# Fitting a minibinder to an ArsR family regulator

An arginine stands out on the binding site of this target, an ArsR family transcriptional regulator from Halobacteriales. In the starting model, both acidic and neutral side chains of an 85-residue minibinder surround it.

Target sequence: MADSEPGTEAWRKHASAFDRVQAVSQSLSTPRSASWIAAEASVSERTAREHLNRLVKMTVLLEFNNKGTKAYAADPIYQRFQVVRELLDEHDSDGLLDLKENLYAQIEAWQKEYEVNSPEGLREHATRIDNTERTTEIRRTAAEWDITEYRLDVVEDVIDNYVTYM

Starting binder: MTKKERAKLIIYLFKKFNDLNRKYSRLKDELPEGDEELERKMKKIEEKLDKAIEFANSGDHSSITDEELKEYKKVAEEIEELINQ

In silico complex, binder last:
Amino acid sequence: MADSEPGTEAWRKHASAFDRVQAVSQSLSTPRSASWIAAEASVSERTAREHLNRLVKMTVLLEFNNKGTKAYAADPIYQRFQVVRELLDEHDSDGLLDLKENLYAQIEAWQKEYEVNSPEGLREHATRIDNTERTTEIRRTAAEWDITEYRLDVVEDVIDNYVTYM
Amino acid sequence: MTKKERAKLIIYLFKKFNDLNRKYSRLKDELPEGDEELERKMKKIEEKLDKAIEFANSGDHSSITDEELKEYKKVAEEIEELINQ
Repeated sequence: MADSEPGTEAWRKHASAFDRVQAVSQSLSTPRSASWIAAEASVSERTAREHLNRLVKMTVLLEFNNKGTKAYAADPIYQRFQVVRELLDEHDSDGLLDLKENLYAQIEAWQKEYEVNSPEGLREHATRIDNTERTTEIRRTAAEWDITEYRLDVVEDVIDNYVTYM
Repeated sequence: MTKKERAKLIIYLFKKFNDLNRKYSRLKDELPEGDEELERKMKKIEEKLDKAIEFANSGDHSSITDEELKEYKKVAEEIEELINQ
């Protein structure tokens, strides 16, 4: 993770302090402190704290207290509504049904290919393979399967509860 | 209000308050120092956004009455009007 990648200077020049704080904090795989986020977003710690507090109020982030030190990470409920919004913007009702069928078919294909029922089963399968390149591919597939199951769950929710908005 | 109308309003308000919070935060980033009138307006917007926190923090929305949802819609409209002044 480099501070000087191509496009970093443009991002800092053209994105507001709020937008930079939101982008950094939403990309986190583990909770991080306000000072860490401030450094990454190229803002003062005071500015980061103001925007992080707002993002928590917006339900974009969750706030954690680790032995008196606050940390922040993406809120899964907010992420779910983002997926719902994208689905409603990108698809009509027939498109959602097609997407559902495609996601289900992909899951069935993985189940048949690896003779497992779940991404966890696939990861267990990978522990028995003595080939680093192969296990890396299988673990990547398991992660893709997790995302696919999550996306399918959201698509089903939209079809059941929100299609009439279309 | 029907179940369908209620779901539509909930999605609308969730998106709307998040959009309004973003507009507020971007405006605050651009706020000139010493403009007391603009600072007062921004504080008023913040106070209205904070009153809507209960909606934003509701996990299942089942405890929010139809009357309360309509009140949140009015609050969102008031915030947007203030931002656009």

All structures and binding effects here are computed estimates, not measurements. Each variant is compared with the parent, the best design so far. Mutated residues belong to the binder, on its first helix unless noted, and the partners they touch belong to the target.

## Asn18 to Thr

Q: Binder Asn18 rests against target Met58. Does Thr weaken or strengthen the association?

A: It is predicted to weaken it greatly. No reliable binding pose emerges, so no contacts explain the loss.

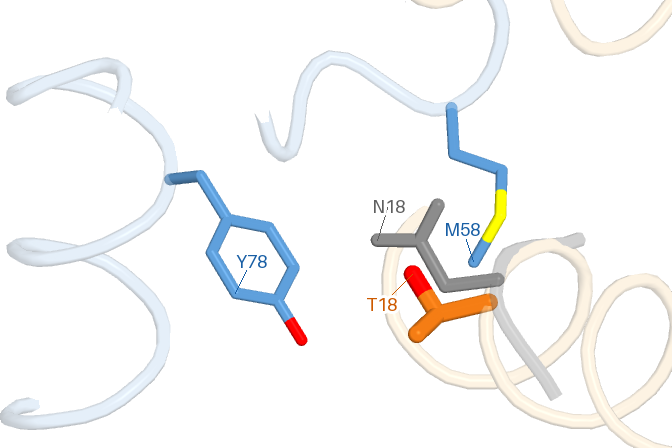
Asn18 to Thr, overlaid on the parent's pose near Met58 and Tyr78, with the old side chain gray, the new one orange and target residues blue. In every panel, a dashed line is a polar contact in that particular model; the discussion ignores those that don't recur across predictions.

## Ala7 to Lys, Lys8 to Glu, Phe14 to Leu, Arg22 to Lys

Q: Ala7 touches target Tyr165, Phe14 meets Tyr78 and Phe81, Arg22 meets Phe18, and Lys8 has no regular partner. Should these mutations go into affinity maturation?

A: No; they seem to undermine predicted binding severely. The model cannot place the binder with confidence, and no single mutation can be blamed.

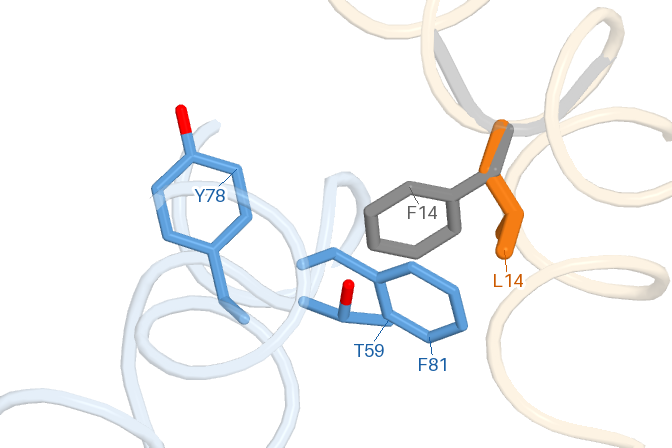
Phe14 to Leu, overlaid on the parent's pose near target Thr59, Tyr78 and Phe81.

## Leu9 to Val, Asn18 to Trp, Asn21 to Leu, Glu46 to Tyr

Q: Leu9 lacks a stable contact, Asn18 and Asn21 touch target Met58, and Arg54 hydrogen-bonds to Asn21 and pairs with second-helix Glu46. Does this variant bind less well than the parent?

A: Yes, far less well in the prediction, with no dependable pose. Removing polar partners of Arg54 may contribute, as may tryptophan's bulk.

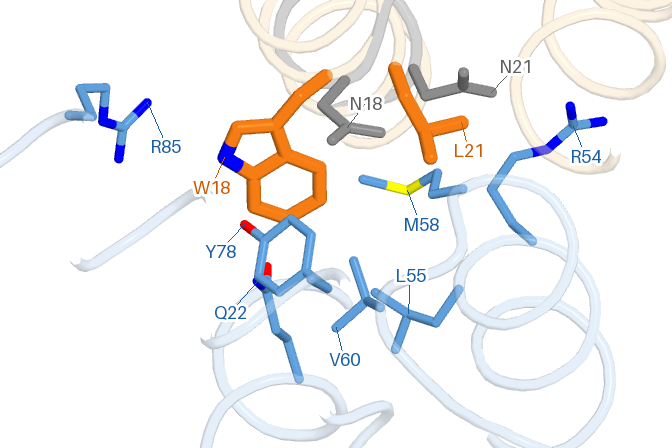
Asn18 to Trp and Asn21 to Leu, overlaid on the parent's pose near target Arg54, Met58 and Tyr78.

## Arg6 to His, Ser25 to Tyr

Q: Arg6 makes no lasting contact, while Ser25 lies against target Phe18. Is this pair beneficial, detrimental or neutral?

A: Strongly detrimental, as modelled. The binder's placement becomes uncertain, perhaps because tyrosine overfills a space suited to serine.

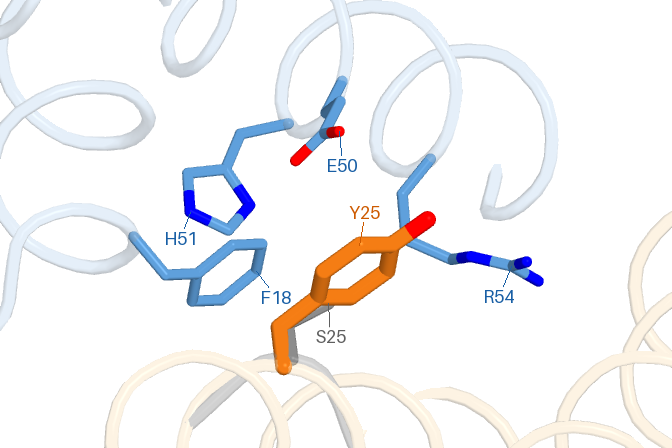
Ser25 to Tyr, overlaid on the parent's pose near target Phe18, His51 and Arg54.

## Ala7 to Val, Arg22 to Val, Asp29 to Phe, Glu46 to Asp

Q: Ala7 touches target Tyr165, Arg22 touches Phe18, and second-helix Glu46 pairs with Arg54. Asp29 hydrogen-bonds to His51 and the backbone of Ala17 and Phe18. With these mutations, would binding remain the same?

A: No, it is expected to fall sharply. No convincing pose remains. Phenylalanine cannot reproduce Asp29's hydrogen bonds, one possible cause among several.

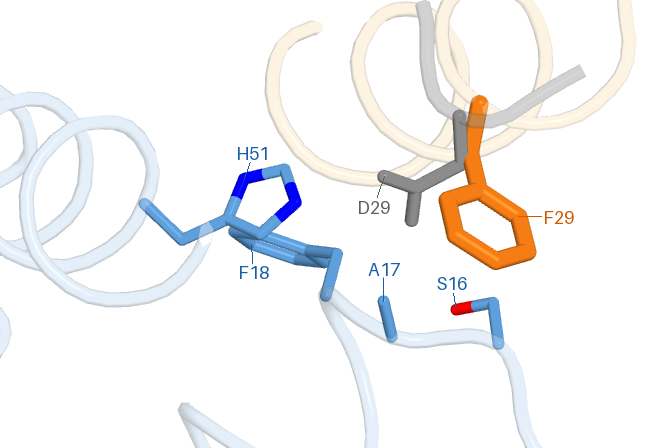
Asp29 to Phe, overlaid on the parent's pose near target Ala17, Phe18 and His51.

## Lys4 to Gln, Arg6 to Phe, Asn21 to Leu, Ala56 to Lys

Q: Lys4 grazes target Tyr165, Arg6 has no regular partner, Asn21 hydrogen-bonds to Arg54, and second-helix Ala56 brushes Lys57 and Thr59. Does this variant weaken or strengthen the association?

A: It weakens the predicted association greatly, leaving the pose unresolved. Leu21 again strips a polar partner from Arg54, though its effect is not isolated.

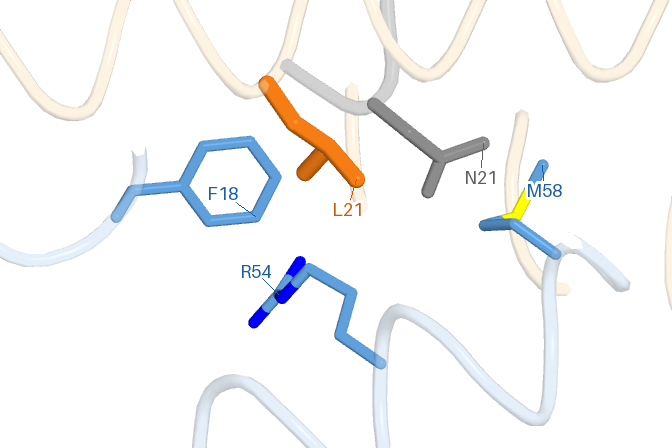
Asn21 to Leu, with target Phe18, Arg54 and Met58.

## Asn18 to Gln

Q: Asn18 leans on target Met58. Should Gln go into affinity maturation?

A: Optional; predicted binding seems unaffected. The longer amide hydrogen-bonds to the Met58 backbone, apparently an even trade. The starting design remains the parent.

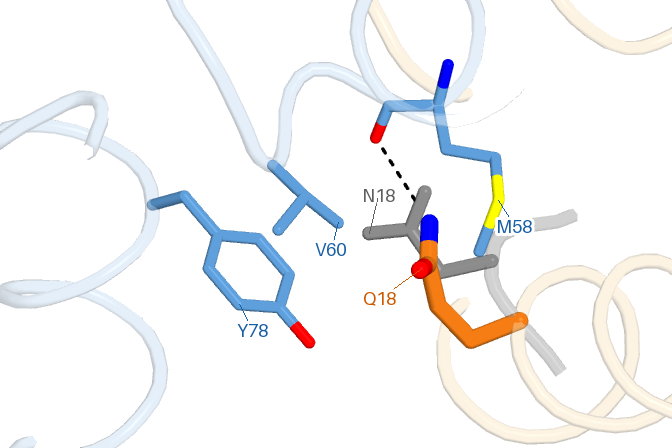
Asn18 to Gln, with target Met58, Val60 and Tyr78.

## Lys15 to Phe

Q: Lys15 lies against target Arg85. Does the Phe variant bind less well than the parent?

A: No, it is predicted to bind far better and becomes the parent. The ring nestles among target Tyr78, Phe81, Gln82 and Arg85, while binder Ile11 gains contact with Val84. It probably fills an aromatic patch while removing a positive charge beside Arg85.

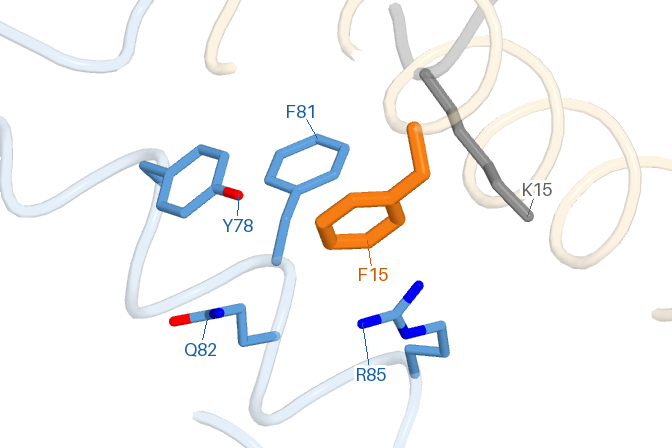
Lys15 to Phe, with target Tyr78, Phe81, Gln82 and Arg85.

## Asn21 to Asp

Q: Asn21 hydrogen-bonds to target Arg54 and touches Met58. Is Asp beneficial, detrimental or neutral?

A: Detrimental, by the prediction. Asp21 forms a salt bridge with Arg54, but binder Glu46 and Asp50 lose theirs. In this parent, the acids may compete for one arginine.

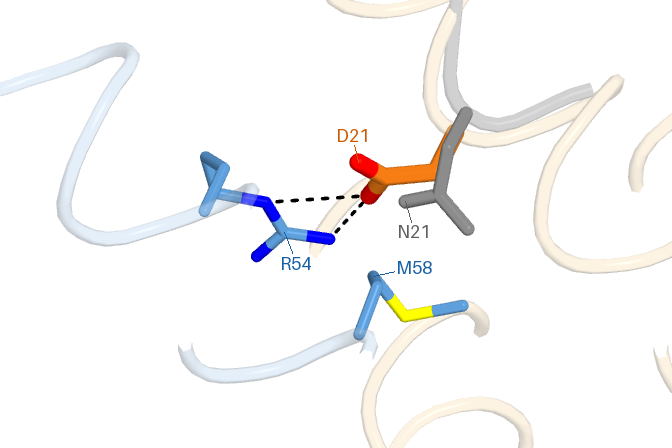
Asn21 to Asp, with target Arg54 and Met58.

## Ala7 to Leu, Phe14 to Ile

Q: Ala7 touches target Tyr162, and Phe14 meets Thr59, Tyr78 and Phe81. With only these differences, would binding remain the same?

A: No, it is expected to increase, and both mutations carry forward. Leu7 reaches target Leu88 as well as Tyr162, while Ile14 retains Tyr78 and Phe81. Broader hydrophobic contact may help, though neither mutation is tested alone.

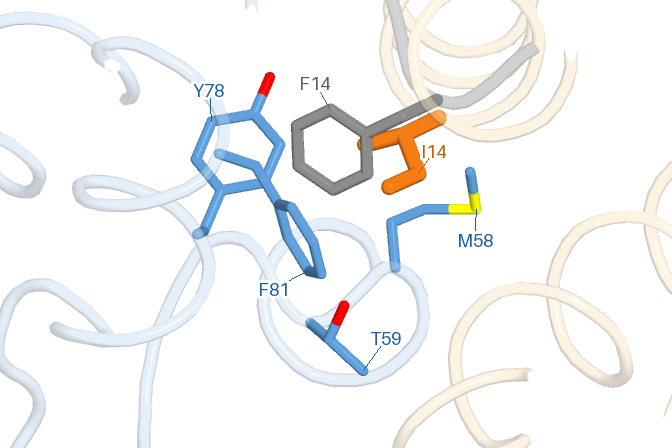
Phe14 to Ile, with target Met58, Thr59, Tyr78 and Phe81.

## Phe17 to Glu, Arg22 to Lys

Q: Phe17 skims target Met58, and Arg22 lies along Phe18 and Asp19. Does this variant weaken or strengthen the association?

A: It weakens it greatly in the model. Glu17 finds no partner, Lys22 keeps only Phe18, and binder Ile14 loses Tyr78. Phe17 may support the binder's own packing, but the contacts leave the cause open.

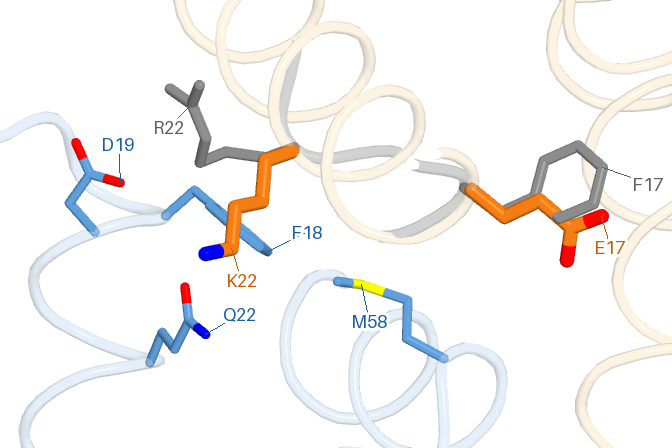
Arg22 to Lys and Phe17 to Glu, with target Phe18, Asp19 and Met58.

## His61 to Gln

Q: His61, in a binder loop, rests on target Phe81. Should Gln go into affinity maturation?

A: No; it seems to undermine predicted binding. Glutamine only grazes Phe81, suggesting that a ring suits this spot better.

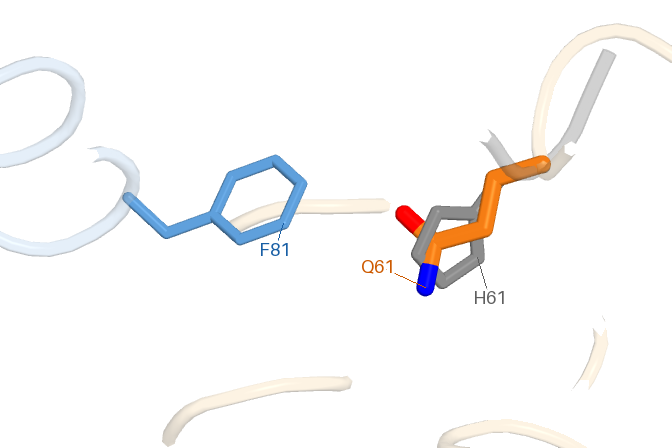
His61 to Gln, with target Phe81.

## Lys3 to Asn, Ala56 to Ser

Q: Lys3 touches target Tyr162, and second-helix Ala56 meets Met58 and Thr59. Does this variant bind less well than the parent?

A: Yes, less well, as computed. Asn3 shifts to Tyr165 and Ser56 keeps only Met58. These small shifts offer no clear explanation.

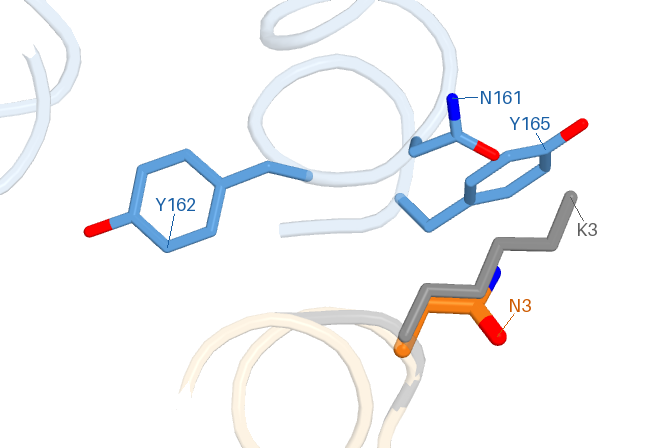
Lys3 to Asn, with target Asn161, Tyr162 and Tyr165.

## Asp29 to Ile

Q: Asp29 hydrogen-bonds to target His51. Is Ile beneficial, detrimental or neutral?

A: Strongly detrimental in the prediction, which yields no trustworthy pose. Like phenylalanine earlier, isoleucine cannot make that bond, so Asp29 probably anchors this end of the helix.

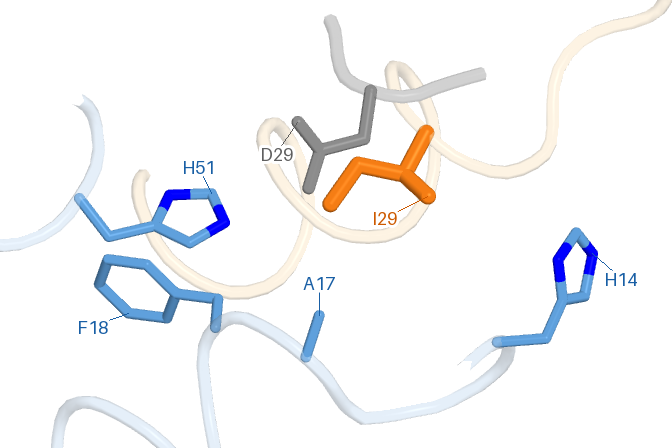
Asp29 to Ile, with target Ala17, Phe18 and His51.

## Lys4 to Asn, Leu7 to Phe, Arg22 to Glu, Asn57 to Ile

Q: Lys4 and Leu7 touch target Tyr162, Leu7 also meets Leu88, and Arg22 lies along Phe18 and Asp19. Second-helix Asn57 hydrogen-bonds to the backbone of target Lys57. With these mutations, would binding remain the same?

A: Yes, predicted binding is about the same, so the parent stays. Asn4 hydrogen-bonds to the Tyr162 backbone, Phe7 meets Val84, Leu88 and Asn161, and Glu22 hydrogen-bonds to Gln22. Ile57 loses the backbone bond, so gains and losses may cancel.

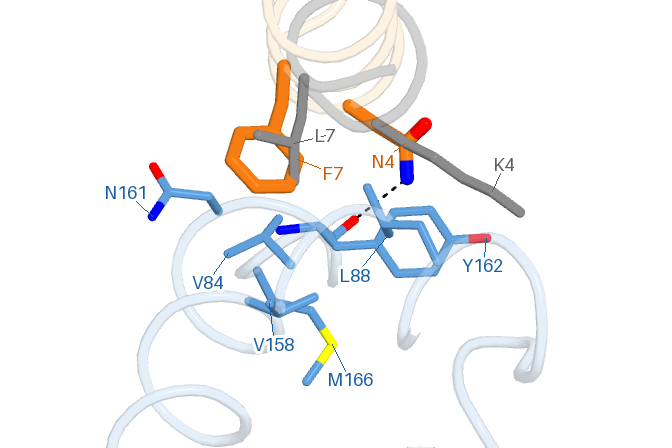
Leu7 to Phe and Lys4 to Asn, with target Val84, Leu88, Asn161 and Tyr162.

## Asn18 to Thr, Asn21 to Asp, Arg26 to Asn, Lys51 to Ile

Q: Asn18 now touches target Tyr78, Asn21 hydrogen-bonds to Arg54, Arg26 meets Ser16, and second-helix Lys51 has no regular partner. Does this variant weaken or strengthen the association?

A: It is predicted to strengthen it and becomes the parent. Thr18 fits against Met58 and Val60 and hydrogen-bonds to Tyr78. Asp21 forms a salt bridge with Arg54, Asn26 hydrogen-bonds to Ser16, and Ile51 stays unengaged.

Thr18 and Asp21 each fared poorly alone in earlier parents, so context evidently matters. Asp21 may benefit from being the only acid steadily paired with Arg54 here, but no mutation can take sole credit.

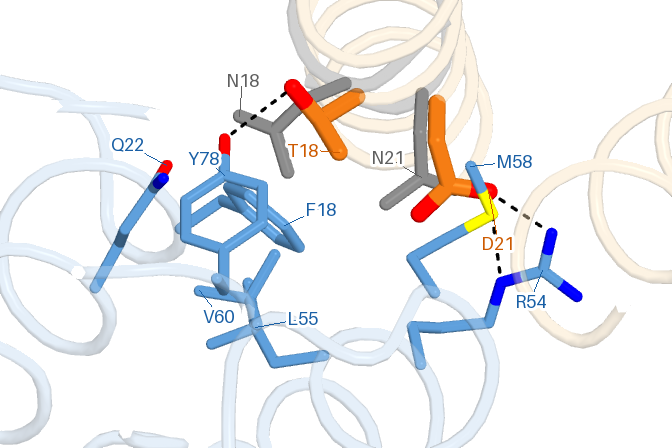
Asn18 to Thr and Asn21 to Asp, with target Arg54, Met58, Val60 and Tyr78.

## Lys8 to Arg, His61 to Tyr

Q: Lys8 brushes target Leu88, and loop residue His61 rests on Phe81. Should these mutations go into affinity maturation?

A: Optional; modelled binding seems unaffected, and neither is kept. Arg8 hydrogen-bonds to Tyr162 and the Leu88 backbone without evident benefit. Tyr61 preserves the Phe81 contact, consistent with a preference for rings.

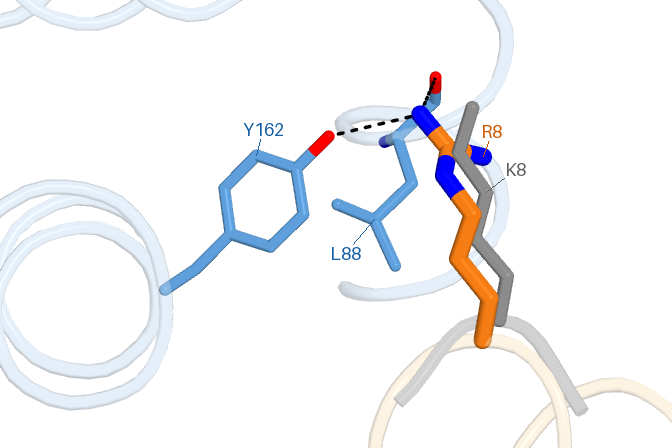
Lys8 to Arg, with target Leu88 and Tyr162.

## Ala56 to Asn

Q: Second-helix Ala56 touches target Met58. Does the Asn variant bind less well than the parent?

A: No, about as well by the prediction, and the parent stays. Asn56 adds a hydrogen bond to the Met58 backbone, perhaps offset by binder Thr18 losing Met58 and Val60.

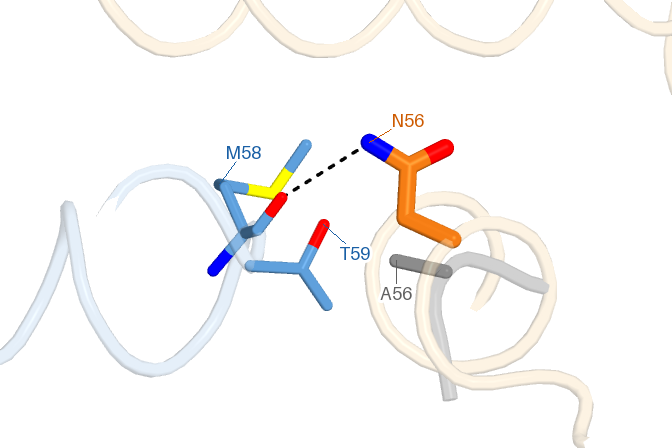
Ala56 to Asn, with target Met58 and Thr59.

## What this target wants

The best design carries Leu7, Ile14, Phe15, Thr18, Asp21, Asn26 and Ile51. It is predicted to bind far better than the start, with a confidently modelled interface.

Final binder: MTKKERLKLIIYLIFKFTDLDRKYSNLKDELPEGDEELERKMKKIEEKLDIAIEFANSGDHSSITDEELKEYKKVAEEIEELINQ

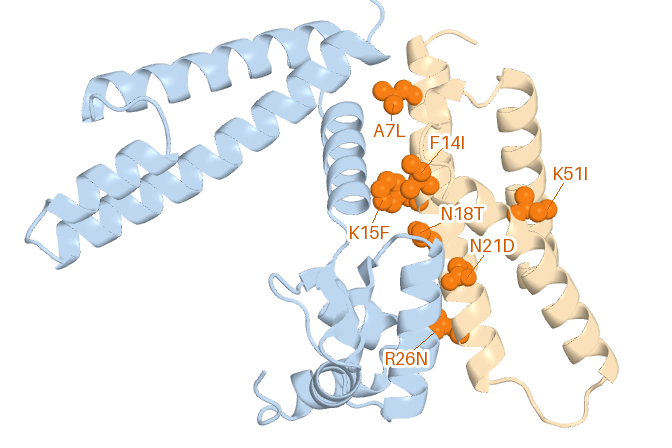
The final complex, with the target pale blue, the binder pale orange and side chains that differ from the start as orange spheres.

The predictions favor a hydrophobic face, formed by binder Leu7, Ile11, Ile14 and Phe15, against target Tyr78, Phe81, Val84 and Leu88. Phe15 is the clearest single gain, and a ring at binder position 61 helps cover Phe81.

Farther along, they favor compact polar side chains: Thr18 by target Tyr78, Asp21 at Arg54, Asn26 at Ser16 and Asp29 at His51. The first three help as a set introduced with Ile51, and Asp29 is worth keeping despite lying near the like-charged target Glu50.

They argue against a hydrophobic residue at binder position 29 and, less firmly because other mutations accompanied them, against leucine at 21, bulk at 25 and charge at 17. An added hydrogen bond or salt bridge does not guarantee better predicted binding, especially when it displaces existing contacts.